Target, a PTS EIIA type-2 domain-containing protein from Enterocloster clostridioformis: MKQIRKKKMRRIAAKTELSAYQLFHSSLVYHFPERTHKRELISFLCARLEEAGYVTEDYEQTVLDREETTSTVLELGVAIPHGAAFCVCHPVIAAAILEEPVDWGRDRRVDRIFLLALNLDERLKAKGQIIRFYSAIVTLLDDEEAYEEFRRLKGQEEIADYLNSMVKGDRKV

Starting design, a 73-residue minibinder: MTPEERIDAFLSMPIDERIAFLEREARTGSDELFGDGFSGADASPRMIRILKKIYRILIELLRERRARRAARR

In silico complex, binder last:
Amino acid sequence: MKQIRKKKMRRIAAKTELSAYQLFHSSLVYHFPERTHKRELISFLCARLEEAGYVTEDYEQTVLDREETTSTVLELGVAIPHGAAFCVCHPVIAAAILEEPVDWGRDRRVDRIFLLALNLDERLKAKGQIIRFYSAIVTLLDDEEAYEEFRRLKGQEEIADYLNSMVKGDRKV
Amino acid sequence: MTPEERIDAFLSMPIDERIAFLEREARTGSDELFGDGFSGADASPRMIRILKKIYRILIELLRERRARRAARR
């Protein structure tokens, strides 16, 4: 009975198996209290990543072009826009938390956006975490209680810590 | 196999094999990479929808890398 619920263990492991690489940063978690639009939001996030050196200047257009081919909306109001891997210098995920949901195509509105600046180049030391993020997001969105726990987090640092803990994938040495 | 071992095995495959693997997973609704690894049991409809989208995004990433290698010729 002392077995912690798997959801709690994912969230609370005090000695989580930390990765050497950090996919989420509190400085890349953004709250949007006012209405915005899809292209404006994508441009904002891409500009922040470019300024910080995570992506090249061409990255924004690759995200916009990709989003036009098919919407990146998932479930429960989540979208995962992404661009060309060759524009990604350092893999990272920026998160946007919206108070006013925004149209993401296909009659879907979203209020949680993860901009995925991802590159599977093994020299970048993030490949395991990238795959674990995909695994974690599937699990999170299939578990409405876990997703509601995530939605209750309010601080940028708290959110980044939660998201980093979800991508626990540092292999035992 | 642990989840970590499945991910490592996947990442060790040649790129064409990784793409073919994900295409099969997306087509069949299998969760060999992320789930219990070998389940033939139905995942929830929501999980299947999410998995298919995620696998397509991964396939996009891998196809981009493959195309860039081909362009070097």

The site combines a largely hydrophobic helical face of the target (I131, Y134, V138) with neighboring loops and charged residues such as R66, E75, R132 and D142. The binder lays helix 3 along it, flanked by helix 1 and the loop carrying F34. All structures and outcomes here are computed, and none has been tested by experiment.

Each design mutates the current lead, initially the starting design, and is compared with it. Mutations are carried forward only when a design takes the lead.

## Design 1: helices 1 and 3

Problem: What does I7F/D8N/K53Q/L58I do to the starting design?

Solution: Predicted affinity decreases. Originally, binder I7 and L58 touch target I131, with L58 also reaching Y134, while binder K53 hydrogen-bonds to the backbone of target V73. The mutant cannot be placed reliably on the target, so no single mutation can be blamed.

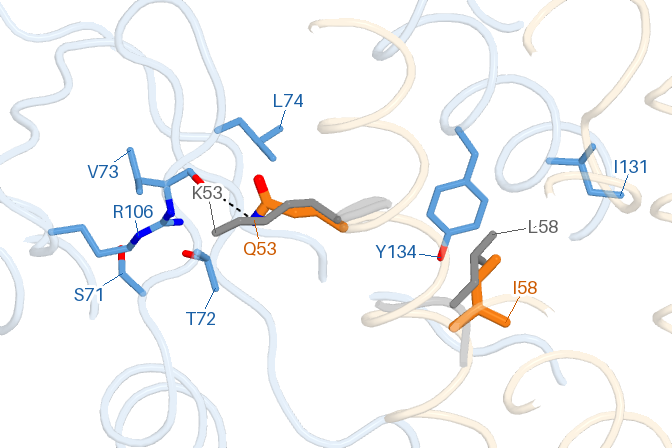
K53Q and L58I near target V73, L74, I131 and Y134, with old side chains gray, new ones orange and target residues blue. Throughout, dashed lines are the polar contacts of just the one model drawn; some don't hold up in repeat predictions, and the text doesn't count them.

## Design 2: position 8

Problem: Does lengthening an acid in helix 1, D8E, matter?

Solution: Predicted binding is essentially unchanged. Neither aspartate nor glutamate holds a steady contact with the target, and the charge is preserved.

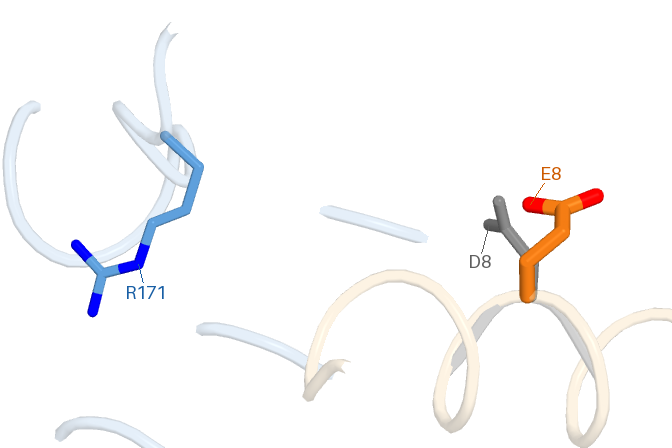
D8E with target R171.

## Design 3: two hydrophobes and two acids

Problem: How does I7V/L11F/E60Y/E64A fare?

Solution: It is expected to be a much weaker binder. In the lead, binder I7 and L11 rest against target I131 and K127. Binder E60 bonds with target R66 and H82, and binder E64 with the backbone of target A85 and F86. Removing both carboxylates could be costly, but four mutations and an uncertain pose leave the cause open.

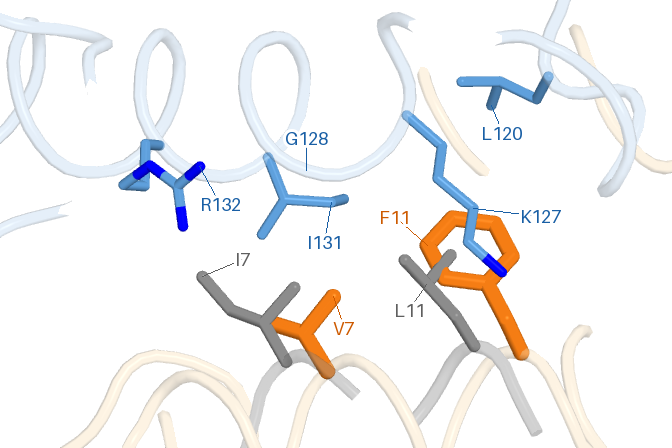
L11F and I7V near target K127, G128 and I131.

## Design 4: an aromatic in helix 1

Problem: What follows from D8F?

Solution: The design is predicted to bind worse. Binder D8 has no stable partner to lose, yet the mutant yields no dependable pose. Contacts do not explain this. Since glutamate is tolerated, the position may prefer a charged side chain to a greasy ring.

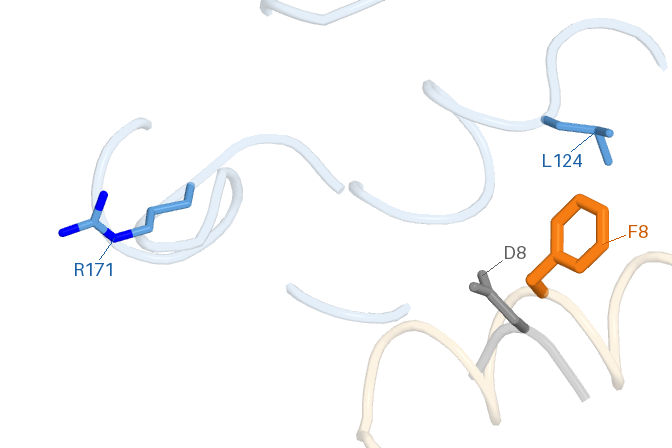
D8F with target L124 and R171.

## Design 5: the start of helix 1

Problem: What is the effect of P3K?

Solution: Predicted binding is improved. Binder P3 makes no lasting contact, whereas lysine hydrogen-bonds to target T139. A longer side chain that can donate a hydrogen bond probably brings this polar edge within reach. P3K becomes the current lead.

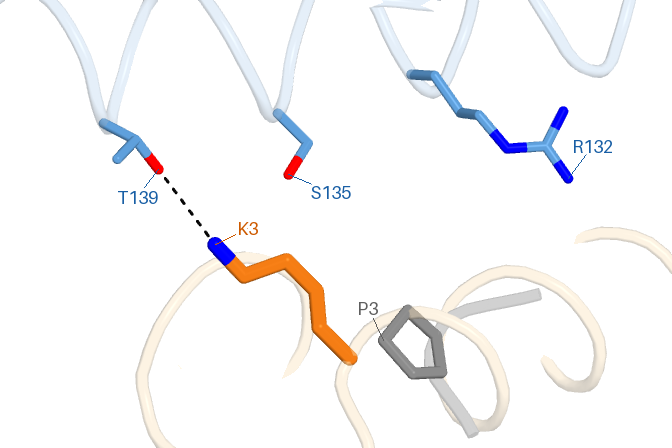
P3K near target R132, S135 and T139.

## Design 6: an isomer in helix 3

Problem: How does the interface respond to I54L?

Solution: Predicted affinity decreases sharply. Binder I54 nestles against target Y134, I137 and V138, but leucine keeps only Y134. Binder L11, M47 and I57 also lose contacts, although F34 gains a backbone hydrogen bond to target S135. Moving the side-chain branch apparently spoils a close fit and shifts the surrounding interface.

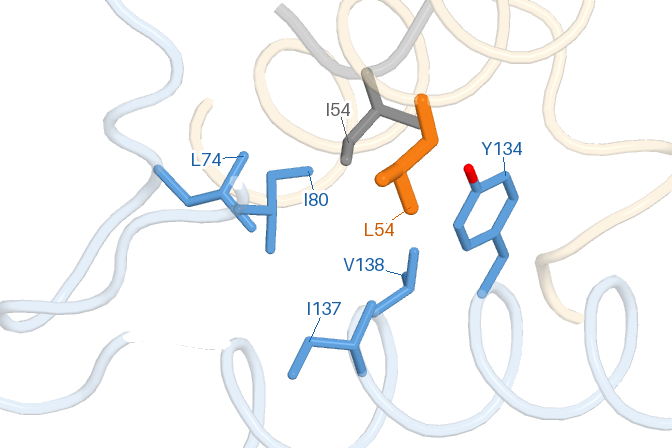
I54L near target Y134, I137 and V138.

## Design 7: position 50

Problem: What does I50M, one turn earlier in helix 3, do?

Solution: Predicted binding stays about level. Methionine retains the isoleucine's contacts with target E75, V138 and L141 and adds L74 and D142. Elsewhere, salt bridges appear while binder M47 loses its backbone hydrogen bond to target D142. Touching more residues need not improve the prediction.

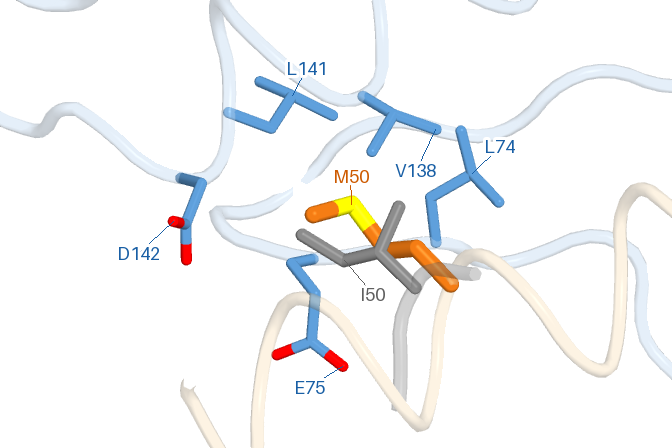
I50M among target L74, E75, V138, L141 and D142.

## Design 8: along helix 3

Problem: What happens with L51V/L58F/E60P/R68Y?

Solution: A weaker binder is expected. Binder V51 still meets target V138, and F58 still meets target I131 and Y134. However, P60 gives up the glutamate's bonds to target R66 and H82, and Y68 loses the arginine's contact with target F86. Proline also tends to disrupt helices, making E60P a plausible but unisolated cause.

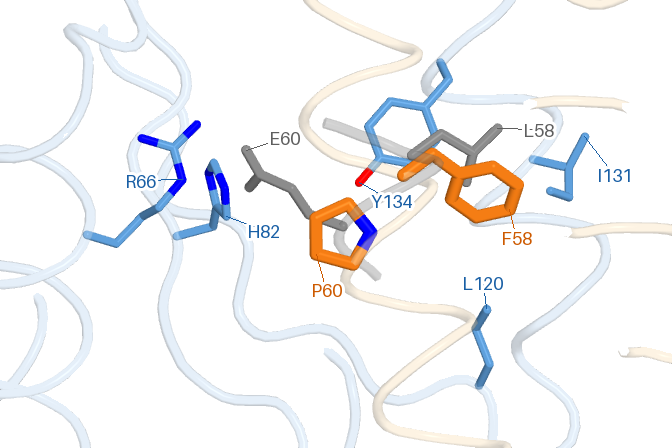
L58F and E60P near target R66, H82, I131 and Y134.

## Design 9: four charged positions

Problem: What is the result of E4Q/R46K/E60N/R72H?

Solution: Predicted binding is greatly reduced. Binder Q4 hydrogen-bonds to target R132 where glutamate formed a salt bridge. Binder K46 loses the bridge to target E144, though it bonds to the backbone of L141, and binder N60 engages neither target R66 nor H82. Removing binder R72 from near the like-charged target R123 does not rescue the design. The lost salt bridges may matter, but their shares are unknown.

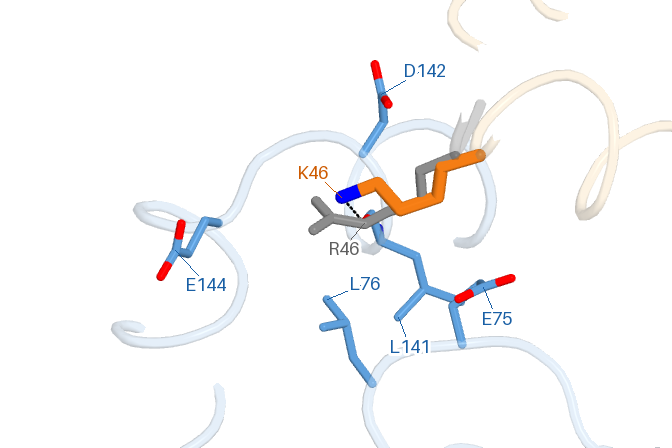
R46K near target E75, L141 and E144.

## Design 10: the loop aromatic

Problem: What does the larger ring of F34W bring?

Solution: The design is predicted to bind much worse. Binder F34 lies against target I131, Y134 and S135, whereas tryptophan misses Y134. Binder I54 also loses touch with target V138, suggesting that the bulkier ring disturbs neighboring packing.

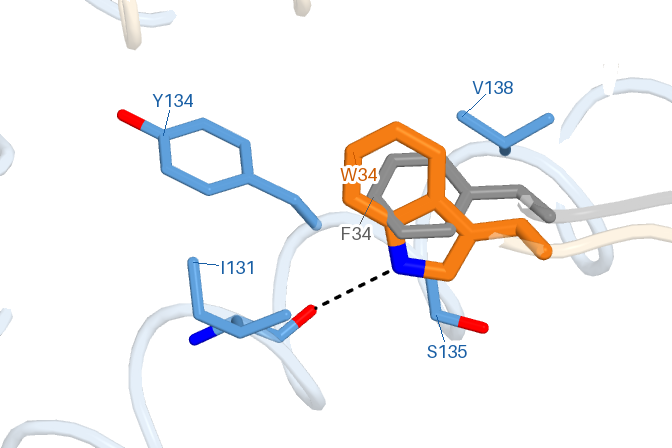
F34W near target I131, Y134, S135 and V138.

## Design 11: position 47

Problem: How does M47R, early in helix 3, compare?

Solution: Predicted affinity increases substantially. Like methionine, arginine contacts target V138 and D142, although the backbone hydrogen bond to D142 disappears. Contacts alone do not explain the gain. Plausibly, arginine's hydrocarbon stem covers the valine while its positive tip complements the aspartate. The current lead now carries P3K/M47R.

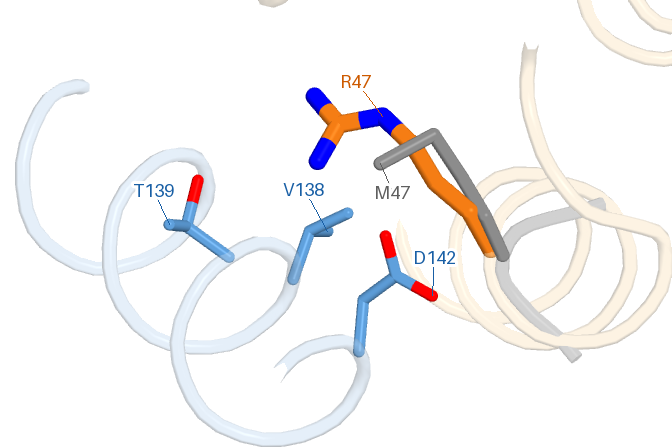
M47R near target V138, T139 and D142.

## Design 12: position 58

Problem: What does L58I do alone in helix 3?

Solution: Predicted affinity holds steady. Both isomers contact target I131 and Y134, although binder R65 slips away from target L120. This position seems less particular about branching than position 54.

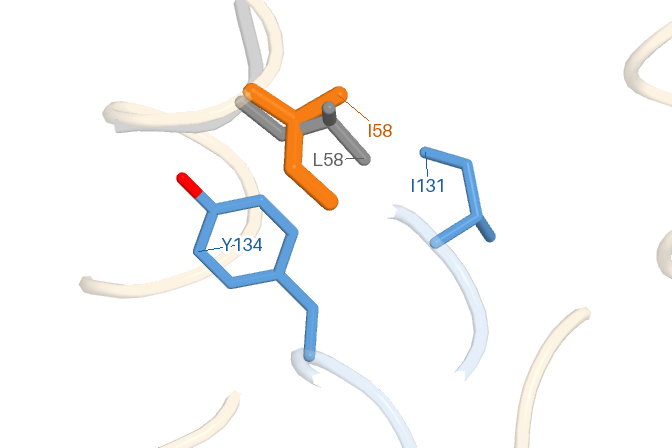
L58I beside target I131 and Y134.

## Design 13: position 46

Problem: What comes of R46L, which removes a charge from helix 3?

Solution: Predicted binding is about the same. Leucine stays against target E75 but loses the arginine's salt bridge to E144 and hydrogen bond to the L141 backbone. Meanwhile, binder K53 trades its bond to target V73 for bonds to L74 and E75, which may compensate.

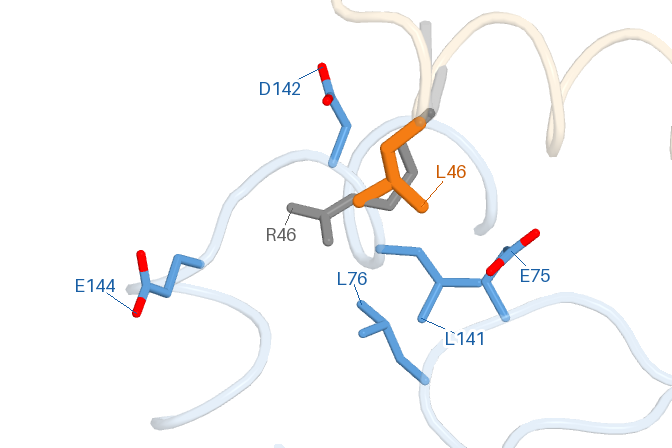
R46L near target E75, L141 and E144.

## Design 14: position 62

Problem: Does L62M, later in helix 3, make a difference?

Solution: The design is predicted to bind about as well as the current lead. Methionine touches target L120 just as leucine does, so either hydrophobe appears adequate.

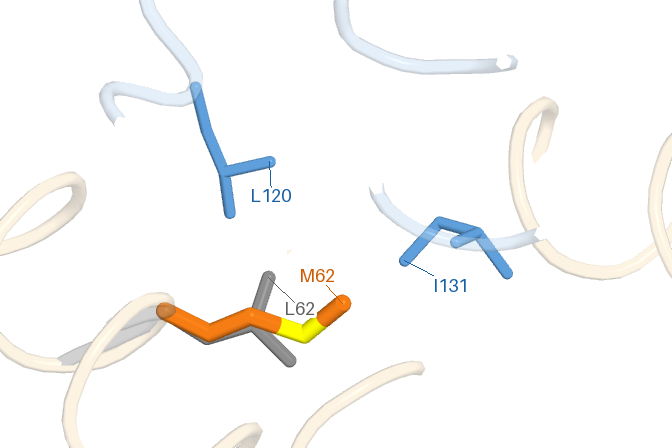
L62M with target L120 and I131.

## Design 15: position 4

Problem: What happens when E4A trims a side chain in helix 1?

Solution: Predicted affinity hardly moves. The salt bridge from binder E4 to target R132 disappears, and alanine only grazes target D170. Ion pairs at an interface's edge often contribute little because water competes for them, which may apply here.

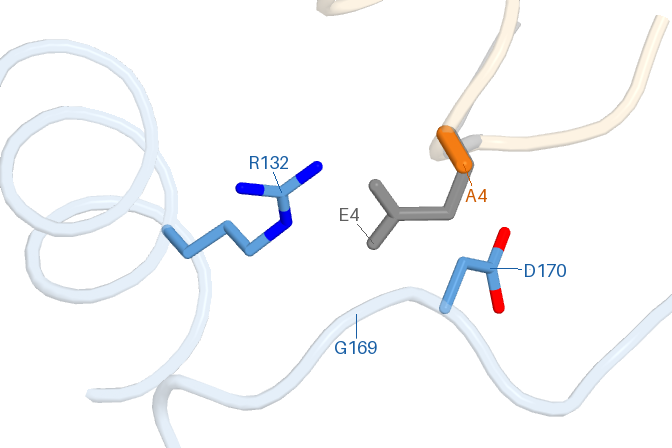
E4A near target R132 and D170.

## Design 16: a ring at position 3

Problem: How does K3Y compare with the current lead?

Solution: It is expected to be an equally strong binder, or nearly so. In the current lead, binder K3 hydrogen-bonds to target S135. Tyrosine keeps that bond and leans against the serine, suggesting that reach and hydrogen bonding matter more here than charge.

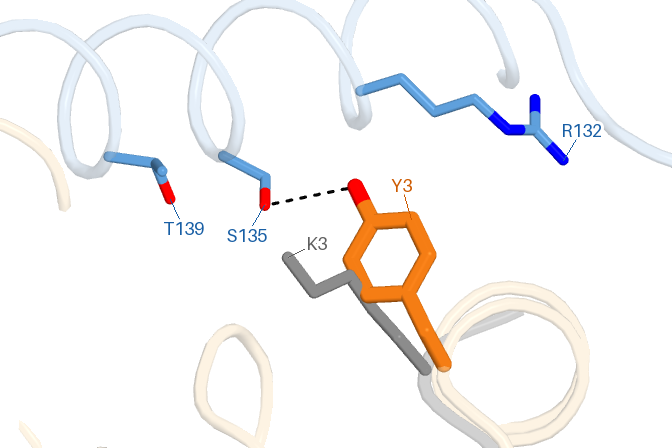
K3Y near target R132, S135 and T139.

## Design 17: position 49

Problem: What does exchanging basic residues in helix 3, R49K, do?

Solution: Predicted binding is effectively unchanged. Lysine preserves the arginine's salt bridge to target E75, which binder K53 now also engages. Either positive side chain seems to suit this acid.

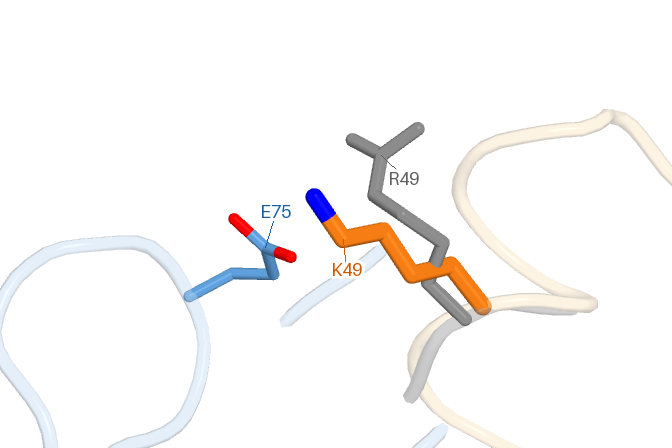
R49K with target E75.

## Design 18: helix 2, loop and helix 3

Problem: What is the outcome of E25L/D36E/L58I/R65L?

Solution: The design is predicted to bind better. Binder positions 25 and 36 have no steady target contact before or after, and I58 keeps target I131 and Y134. Binder L65 loses the arginine's salt bridge to target D121 but still touches L120 and D121. Binder helix 1 gains contacts with target K127, I131 and R132. Leucine may suit target L120, but the gain cannot be assigned to one mutation, and L58I alone was neutral. All four are carried forward.

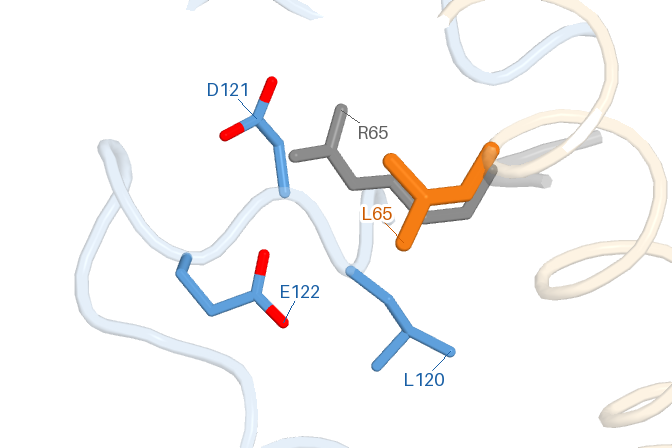
R65L near target L120, D121 and E122.

## What the target wants

The best design overall carries P3K/E25L/D36E/M47R/L58I/R65L and is predicted to bind far better than the start, with a confidently modelled interface.

Final design: MTKEERIDAFLSMPIDERIAFLERLARTGSDELFGEGFSGADASPRRIRILKKIYRIIIELLRELRARRAARR

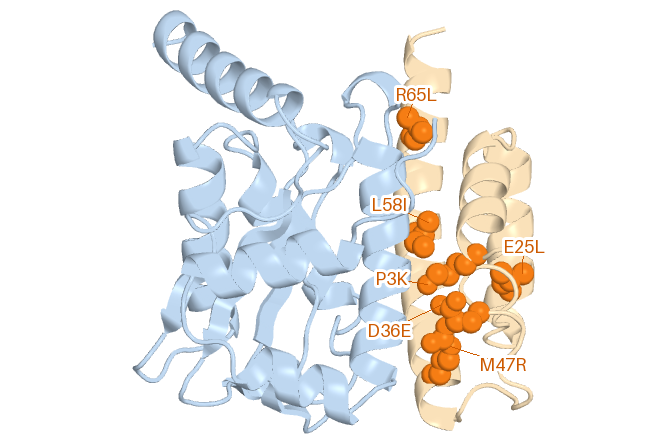
The final complex, with the target pale blue, the binder pale orange and side chains that differ from the start as orange spheres.

The predictions favor a closely fitted hydrophobic center over target I131, Y134 and V138, with phenylalanine at binder position 34 and isoleucine at 54. Binder positions 50, 58 and 62 accept the similar hydrophobes tried there.

Around that center, they favor arginine at binder 47, which forms a salt bridge with target D142 in the final model, and a long hydrogen-bonding side chain at binder 3, near target S135 and T139. Lysine or arginine serves at binder 49, while the salt bridges from binder 4 and 46 appear individually dispensable. Keeping binder E60 against target R66 and H82 looks prudent: every design replacing it is predicted to bind worse, though always alongside other mutations.

The clearest changes to avoid, on these predictions, are leucine at binder 54, tryptophan at 34 and phenylalanine at 8.